The target is the glycine betaine monooxygenase reductase subunit (bmoB) from Chromohalobacter israelensis.

Target sequence: MTQNFFNPVTTQTWTNGRHNVRCVKVIQETWDVRTFCFMADQPVLFFFKPGQFVTLELEIDGEAVMRSYTISSSPSVPYSFSITVKRLPDGRVSNWLHENLQVGSELVVHGPVGDFNVIDYPADKVLMLSGGVGVTPLMSMTRWFFDTNANVDLQFVHSARTPRDIIFHRELEHIFSRIPDFRLHIVCERGDESGEPWAGFRGYLAQAMLELMVPDYLEREIFCCGPTPYMKAVKQVLKSNGFDMSHYHEESFGATPADVRADVEELAEQAEAEMEAVDTADMLQVEFSNSGKSIRIMPEETVHAAAAKLGLHIPKACGMGICGTCKVKKLAGEVTMEHNGGITEEDEADGYILSCCSTPKSHVAIEF

Starting nanobody sequence: EVQLVESGGRLVRTGGSLRLSCAASGFTFDYYSMSWFRQAPGKEREVVADINWEGGYTWHADFVKGRFTISRDNAKNTVYLQMNSLKPEDTAVYYCAREESEHFGEYDHWGQGTQVTVSS

Here is the predicted structure of the unmutated complex.
Amino acid sequence: MTQNFFNPVTTQTWTNGRHNVRCVKVIQETWDVRTFCFMADQPVLFFFKPGQFVTLELEIDGEAVMRSYTISSSPSVPYSFSITVKRLPDGRVSNWLHENLQVGSELVVHGPVGDFNVIDYPADKVLMLSGGVGVTPLMSMTRWFFDTNANVDLQFVHSARTPRDIIFHRELEHIFSRIPDFRLHIVCERGDESGEPWAGFRGYLAQAMLELMVPDYLEREIFCCGPTPYMKAVKQVLKSNGFDMSHYHEESFGATPADVRADVEELAEQAEAEMEAVDTADMLQVEFSNSGKSIRIMPEETVHAAAAKLGLHIPKACGMGICGTCKVKKLAGEVTMEHNGGITEEDEADGYILSCCSTPKSHVAIEF
Amino acid sequence: EVQLVESGGRLVRTGGSLRLSCAASGFTFDYYSMSWFRQAPGKEREVVADINWEGGYTWHADFVKGRFTISRDNAKNTVYLQMNSLKPEDTAVYYCAREESEHFGEYDHWGQGTQVTVSS
Repeated sequence: MTQNFFNPVTTQTWTNGRHNVRCVKVIQETWDVRTFCFMADQPVLFFFKPGQFVTLELEIDGEAVMRSYTISSSPSVPYSFSITVKRLPDGRVSNWLHENLQVGSELVVHGPVGDFNVIDYPADKVLMLSGGVGVTPLMSMTRWFFDTNANVDLQFVHSARTPRDIIFHRELEHIFSRIPDFRLHIVCERGDESGEPWAGFRGYLAQAMLELMVPDYLEREIFCCGPTPYMKAVKQVLKSNGFDMSHYHEESFGATPADVRADVEELAEQAEAEMEAVDTADMLQVEFSNSGKSIRIMPEETVHAAAAKLGLHIPKACGMGICGTCKVKKLAGEVTMEHNGGITEEDEADGYILSCCSTPKSHVAIEF
Repeated sequence: EVQLVESGGRLVRTGGSLRLSCAASGFTFDYYSMSWFRQAPGKEREVVADINWEGGYTWHADFVKGRFTISRDNAKNTVYLQMNSLKPEDTAVYYCAREESEHFGEYDHWGQGTQVTVSS
């Protein structure tokens, strides 16, 4: 097989869209965390804003599944990109990836998208706060700052459950040992079960600990990613001390709580009752051709809401037309789409819409 | 099968106290953050309190701060919500939810809910 060499002058960059990629490397980061590296079959430069994510298009047990993962690699090495995945015993997608995704595996990804990134919020002094796998977007940002010789004063505080759970530990120590203006602090909630010593901070990140680690934290641009209780605890400390929250940025993949199973079922019951009381002559049909299901909705309801009422699960991350995760192909009809950059002009020309922010203007058919 | 079963909801008078429990089964409980939500009639569902897997990070919404306390007992696979100084505005169905382990802010399993009614 002849290898295509990258020509750094002429090789094209990817853009937000649908991409066929191949896994070229698998790295065991910790006992339960792996990094999967991807390339395209033809030479491509994978530029993106550090902090952005992709959405995997998978088939698991005959079912289409979409799952978003932060790009953990830096665009400073754009010949591949990587995601980092924690395996949990009851995780559907994470277990599937650990069990089935190997060197040579092919898959489809969508992206890159996301507004949680360091490019849009430049600052001279930065504080990164991560918990658990929340380290992944911040690792992309850190690698970028390191590789580009960024003139930034960087403080990084990472919270992990135990020392063996510190993702990227060795690389973080390496990066932060090389730059005088870079400082790393690691907090472990517990000591190691194996009895291995941990000489760093123990417990939970609290105001007193944060003040000790980063005395000027109120002067910094803050990027935070971790479990919701962690991020809310951080925000409480910041707000209680008069921090200007316009300089606080966080990443979560979650939609609003209205997208929960029990709540969705309750909303579906309420919608059925409301439809019985409403004249359906003003409703517009949304057909999902792959599933063979259809529903009539009011013109102000979204295509994504229509799918949910039918028990169809269109992936959704932001819900605001930014991330592109809810992108589906419209086969027929017209919609009003109020997006915030999560879809390209090329995708729109090819008939794609963002289901989370698209409402019908006519009867529509969706390829889903 | 992942299950979350709330209990303890009942009718109480204004100023009273109540403790809700959420029994968890079918998963490794201490790997997950847990939350309490509530939904009053005609209102959007709202988060009441959050707790991380070890219990060291907790958060309470401003409208319950100082009155409600979230806690957990990982040996019993149970999350609690201690509700003191109850007000008529606290009347709602209370739900226990599990936060998704990698997609923070998403909740992948919910309980059936338990009704709390506060009479004036």

All structures and binding effects described here, however plausible, were computed rather than measured.

## Variant 1: T28F and F104Y

Changing the binder by T28F in CDR1 and F104Y in CDR3 (numbered sequentially along the chain) left the modelled interaction about as strong as before. F28 settled against target P89, which threonine had only grazed. Y104 stayed against target V133, G226 and P227, but traded a backbone hydrogen bond with F253 for a bond to the backbone of V133. Gains and losses may have cancelled, and the starting design remained the baseline.

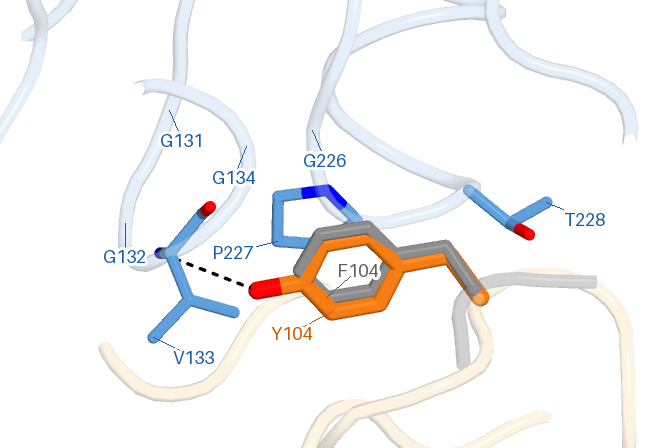
F104Y beside target V133, G226 and P227, with the old side chain gray, the new one orange and target residues blue. Only one of the repeated predictions is pictured each time, with dashes for its possible hydrogen bonds; the text goes by what most predictions agree on, which may be fewer bonds.

## Variant 2: Y31E and G105N

With Y31E in CDR1 and G105N in CDR3, the modelled interaction got weaker, and neither change was kept. Binder Y31 had rested against target R161, whereas glutamate formed salt bridges with both R161 and K86. N105 preserved glycine's backbone hydrogen bond to target T228. However, binder E102 lost its salt bridge to target R67, and binder F104 lost contact with target V133. The new charge pairs may not have repaid this disturbance of CDR3.

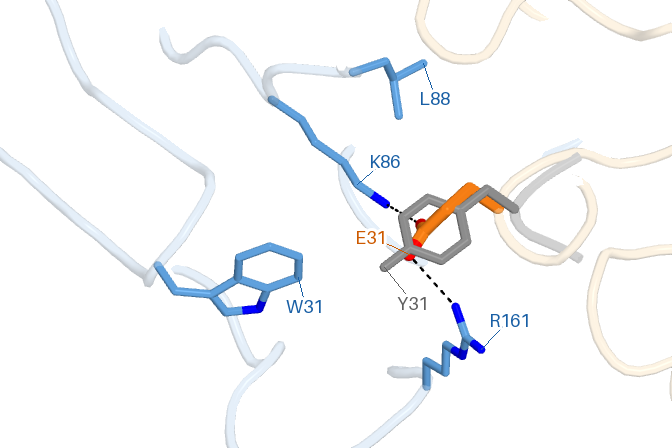
Y31E with target W31, K86, L88 and R161.

## Variant 3: G55S and E100D

G55S in CDR2 and E100D in CDR3 slightly weakened the modelled interaction, so the baseline stood. Neither glycine nor serine at binder position 55 touched the target steadily, and the shorter aspartate at 100 kept the salt bridge to target R67. The contacts did not explain the small decline.

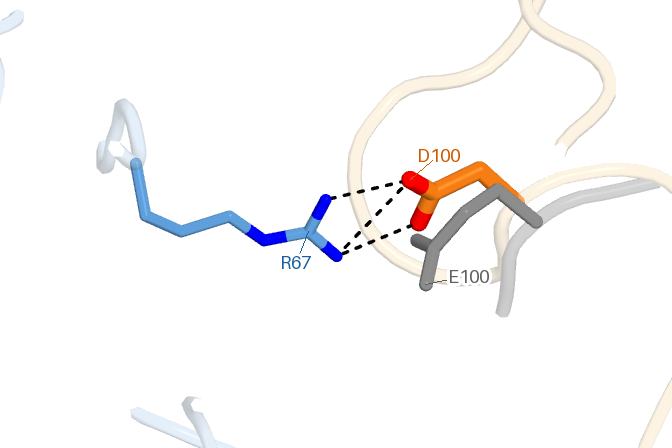
E100D beside target R67.

## Variant 4: E100D and S101H

Pairing E100D with its CDR3 neighbour S101H made the modelled interaction slightly stronger, and this variant became the baseline. D100 again bridged to target R67. H101 lay against target L88, as serine had, and added a hydrogen bond to the backbone of target K86. Histidine's longer reach may have helped, although it was not tested alone.

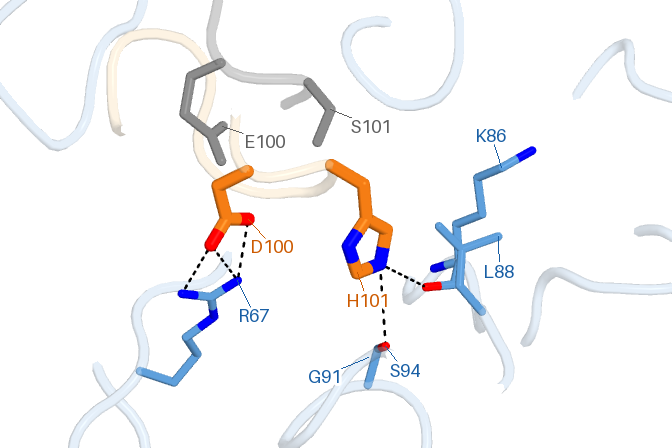
S101H and E100D with target R67, K86 and L88.

## Variant 5: Y57V and E106M

The combination of Y57V in CDR2 and E106M in CDR3 made little difference to the modelled interaction and was set aside. Valine still touched target Y204 and P229, but it gave up tyrosine's contact with Y230 and, lacking a hydroxyl, the hydrogen bonds to S159 and the L205 backbone. M106 leaned on target F253, whereas glutamate had touched G254. Binder H103 and F104 regained hydrogen bonds to the target, possibly offsetting the losses in CDR2.

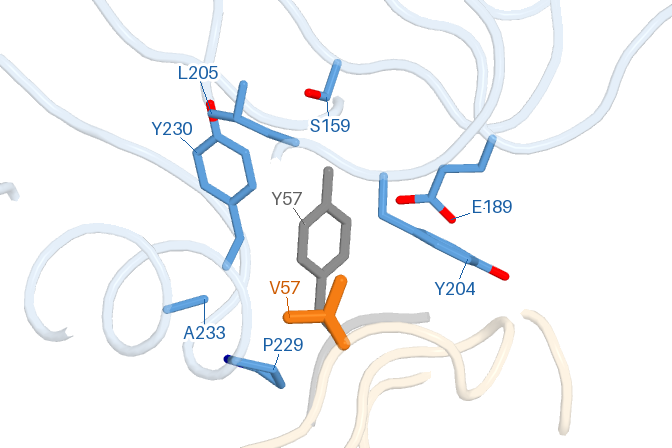
Y57V among target S159, Y204, L205, P229 and Y230.

## Variant 6: T28R and E54Y

After T28R in CDR1 and E54Y in CDR2, the modelled interaction was essentially unchanged, and the baseline stayed. R28 reached target W31, while threonine had only brushed D90. Y54 replaced glutamate's salt bridges to target R161 and R190 with packing against both arginines and hydrogen bonds to R161 and E193. Elsewhere, binder W53 lost its hydrogen bond to target E189, and binder E102 its bridge to target R67. A negative charge at 54 thus seemed replaceable in this setting.

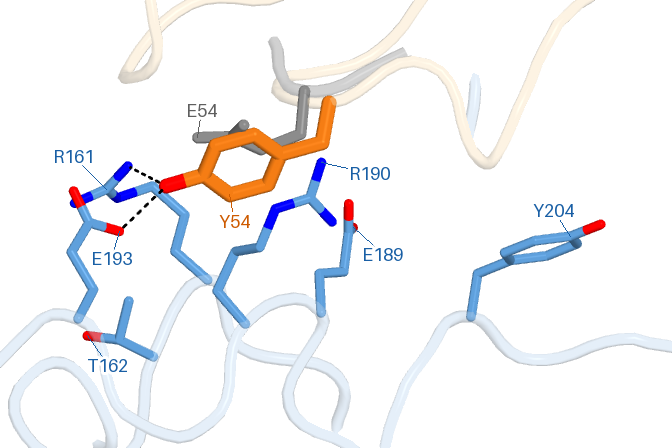
E54Y with target R161, E189, R190 and E193.

## Variant 7: H101S and E106Q

Two CDR3 changes, H101S and E106Q, gave a slightly stronger modelled interaction. Restoring serine removed the hydrogen bond to target K86 but preserved contact with L88. Q106 moved from target G254 to F253 and hydrogen-bonded to its backbone. An amide can donate a hydrogen bond where a carboxylate cannot, which may have helped here. The new baseline carried E100D and E106Q.

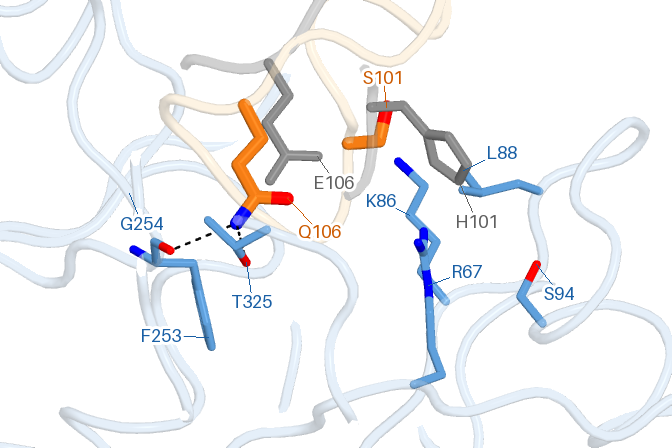
E106Q and H101S with target K86, L88, F253 and G254.

## Variant 8: D30F, E54Q and E99V

D30F, E54Q and E99V, one in each CDR, made the modelled interaction far weaker and were discarded. The binder could no longer be placed reliably, so only the old contacts offered clues. Binder D30 had formed a salt bridge with target R161, and binder E54 with R161 and R190, while binder E99 had hydrogen-bonded to the side chain and backbone of target T228. Removing these acids together probably cost several anchors, but no single change could be blamed.

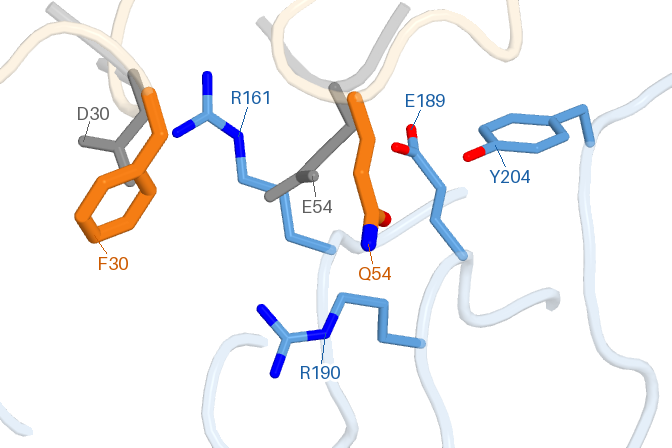
E54Q and D30F with target R161, E189, R190 and Y204.

## Variant 9: E54D, G55S and Q106E

When E54D and G55S in CDR2 were combined with Q106E in CDR3, the modelled interaction got stronger, and all three entered the baseline. The shorter D54 lost the salt bridge to target R161 but held the one to R190, and it gained packing and a hydrogen bond with Y204. That fit may have outweighed its closeness to the like-charged target E189.

S55 still had no steady partner, and the restored E106 lost the hydrogen bond to target F253. Nearby, binder W53 shifted from target P227 to R190, and binder Y57 reached target A233. A better-seated CDR2 was a plausible explanation, though the changes were not separated.

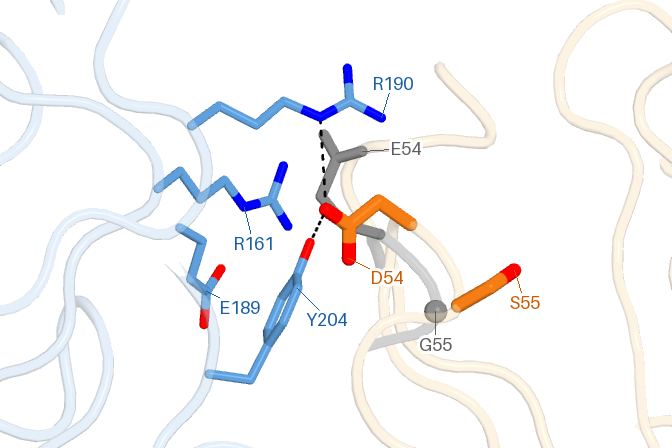
E54D and G55S with target R161, E189, R190 and Y204.

## Variant 10: F27R and W53Y

F27R in CDR1 and W53Y in CDR2 left the modelled interaction at about the same strength and were not adopted. Tyrosine reproduced tryptophan's contacts, lying against target R161 and R190 and hydrogen-bonding to E189. Both are aromatic hydrogen-bond donors, which may be what this spot needed. R27 lost phenylalanine's contact with target D90, but binder T28 picked up contacts with target P89 and D90.

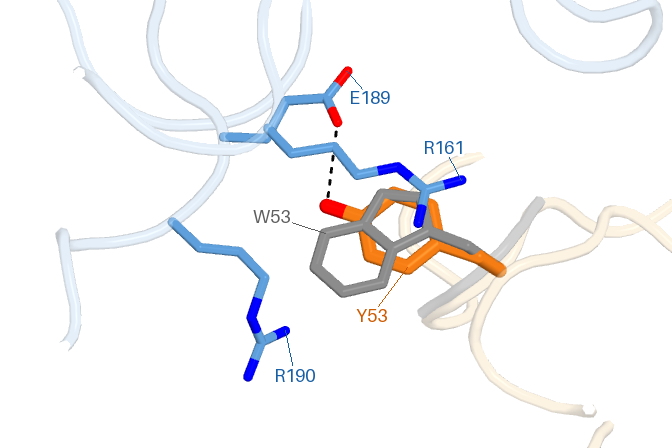
W53Y beside target R161, E189 and R190.

## Variant 11: N52S and Y107F

With N52S in CDR2 and Y107F in CDR3, the modelled interaction held roughly steady, as did the baseline. Serine touched target P229 just as asparagine had. Binder Y107 had only skimmed target T228, so phenylalanine's lack of steady contact probably cost little. New salt bridges from binder framework residue R45 to target E346 and D350 brought no evident net gain.

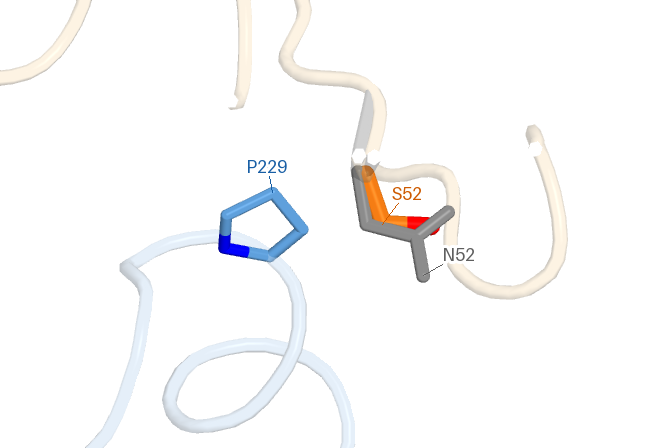
N52S beside target P229, with the old binder laid onto the new pose.

## Variant 12: Y31F and N52S

Combining Y31F in CDR1 with N52S produced no appreciable shift in the modelled interaction, and the baseline was retained. F31 kept the contact with target P89 and the hydrogen bond to target R161. That bond came from the binder's backbone, which may explain why the tyrosine hydroxyl was dispensable. S52 again rested against target P229.

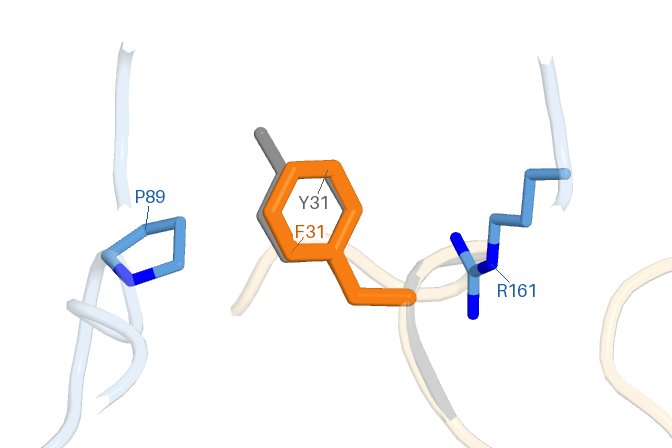
Y31F with target P89 and R161, with the old binder overlaid on the new pose.

## Variant 13: Y57M, E99L and E106W

Y57M in CDR2, together with E99L and E106W in CDR3, greatly weakened the modelled interaction and was dropped. No trustworthy binding arrangement emerged. In the baseline, binder Y57 had lain against target Y204, P229, Y230 and A233 and bonded to the L205 backbone, while binder E106 made only glancing contact. Leucine could not supply the side-chain hydrogen bonds that binder E99 made to target T228. Both severe losses involved a hydrophobic residue at 99, which cast suspicion on that position without isolating it.

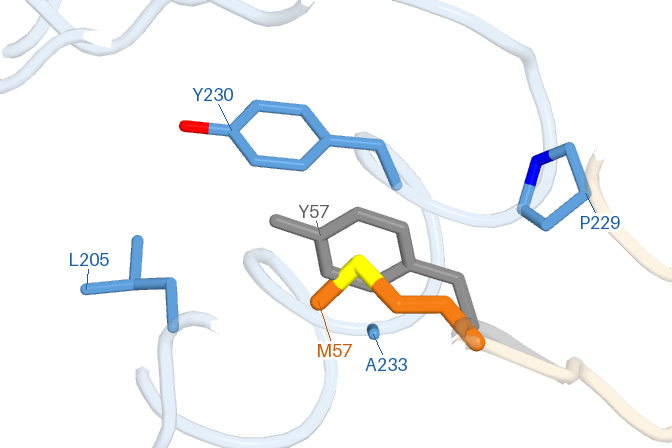
Y57M with target L205, P229, Y230 and A233, with the old binder superimposed on the new pose.

## Variant 14: N52S and S55T

The CDR2 changes N52S and S55T led to a weaker modelled interaction and were not kept. S52 maintained contact with target P229, and neither residue at binder position 55 touched the target steadily, so the contacts gave no clear cause. Since N52S had been tolerated with other partners, threonine was the likelier culprit, perhaps because its branched side chain restricted the loop.

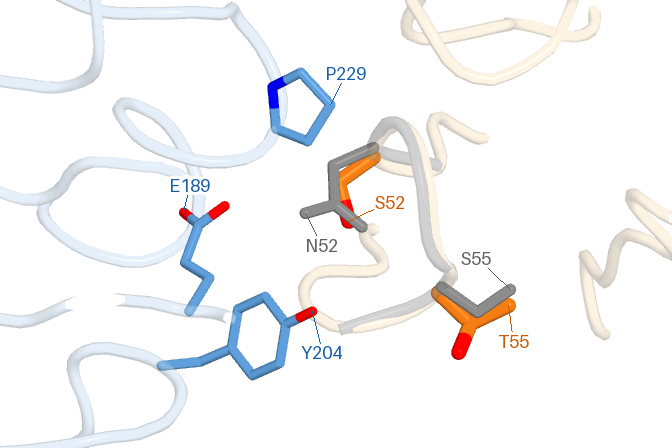
N52S and S55T with target E189, Y204 and P229.

## The resulting design and what the target favors

The best design was variant 9, with this sequence: EVQLVESGGRLVRTGGSLRLSCAASGFTFDYYSMSWFRQAPGKEREVVADINWDSGYTWHADFVKGRFTISRDNAKNTVYLQMNSLKPEDTAVYYCAREDSEHFGEYDHWGQGTQVTVSS

It differed from the start by E54D, G55S and E100D. Its modelled interaction was far stronger than the starting design's, and its interface was predicted with confidence. G55S and E100D had been slightly unfavorable as a pair, a reminder to judge changes in context.

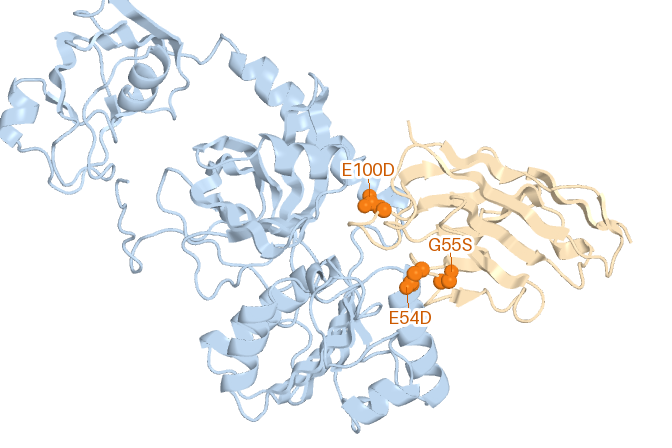
The whole final complex, with the target pale blue, the binder pale orange and the side chains changed by E54D, G55S and E100D as orange spheres.

The predictions favor a binder that meets this target's basic residues with acids: D50 for target K232, D54 for target R190, and D100 and E102 for target R67. Binder R98 supplies the opposite pairing with target D90. They also favor aromatic packing, with tyrosine or phenylalanine at binder position 31 by target P89, tryptophan or tyrosine at 53 against target R161 and R190, and phenylalanine or tyrosine at 104 by target V133 and P227. Binder Y57 covers the target surface around Y204 and P229, although valine was tolerated in one combination.

Binder E99, hydrogen-bonded to target T228, appears especially worth preserving. Although each was tested only alongside other changes, the predictions argue against a hydrophobic residue at 99, stripping several interface acids at once, combining glutamate at 31 with asparagine at 105, and placing threonine at 55.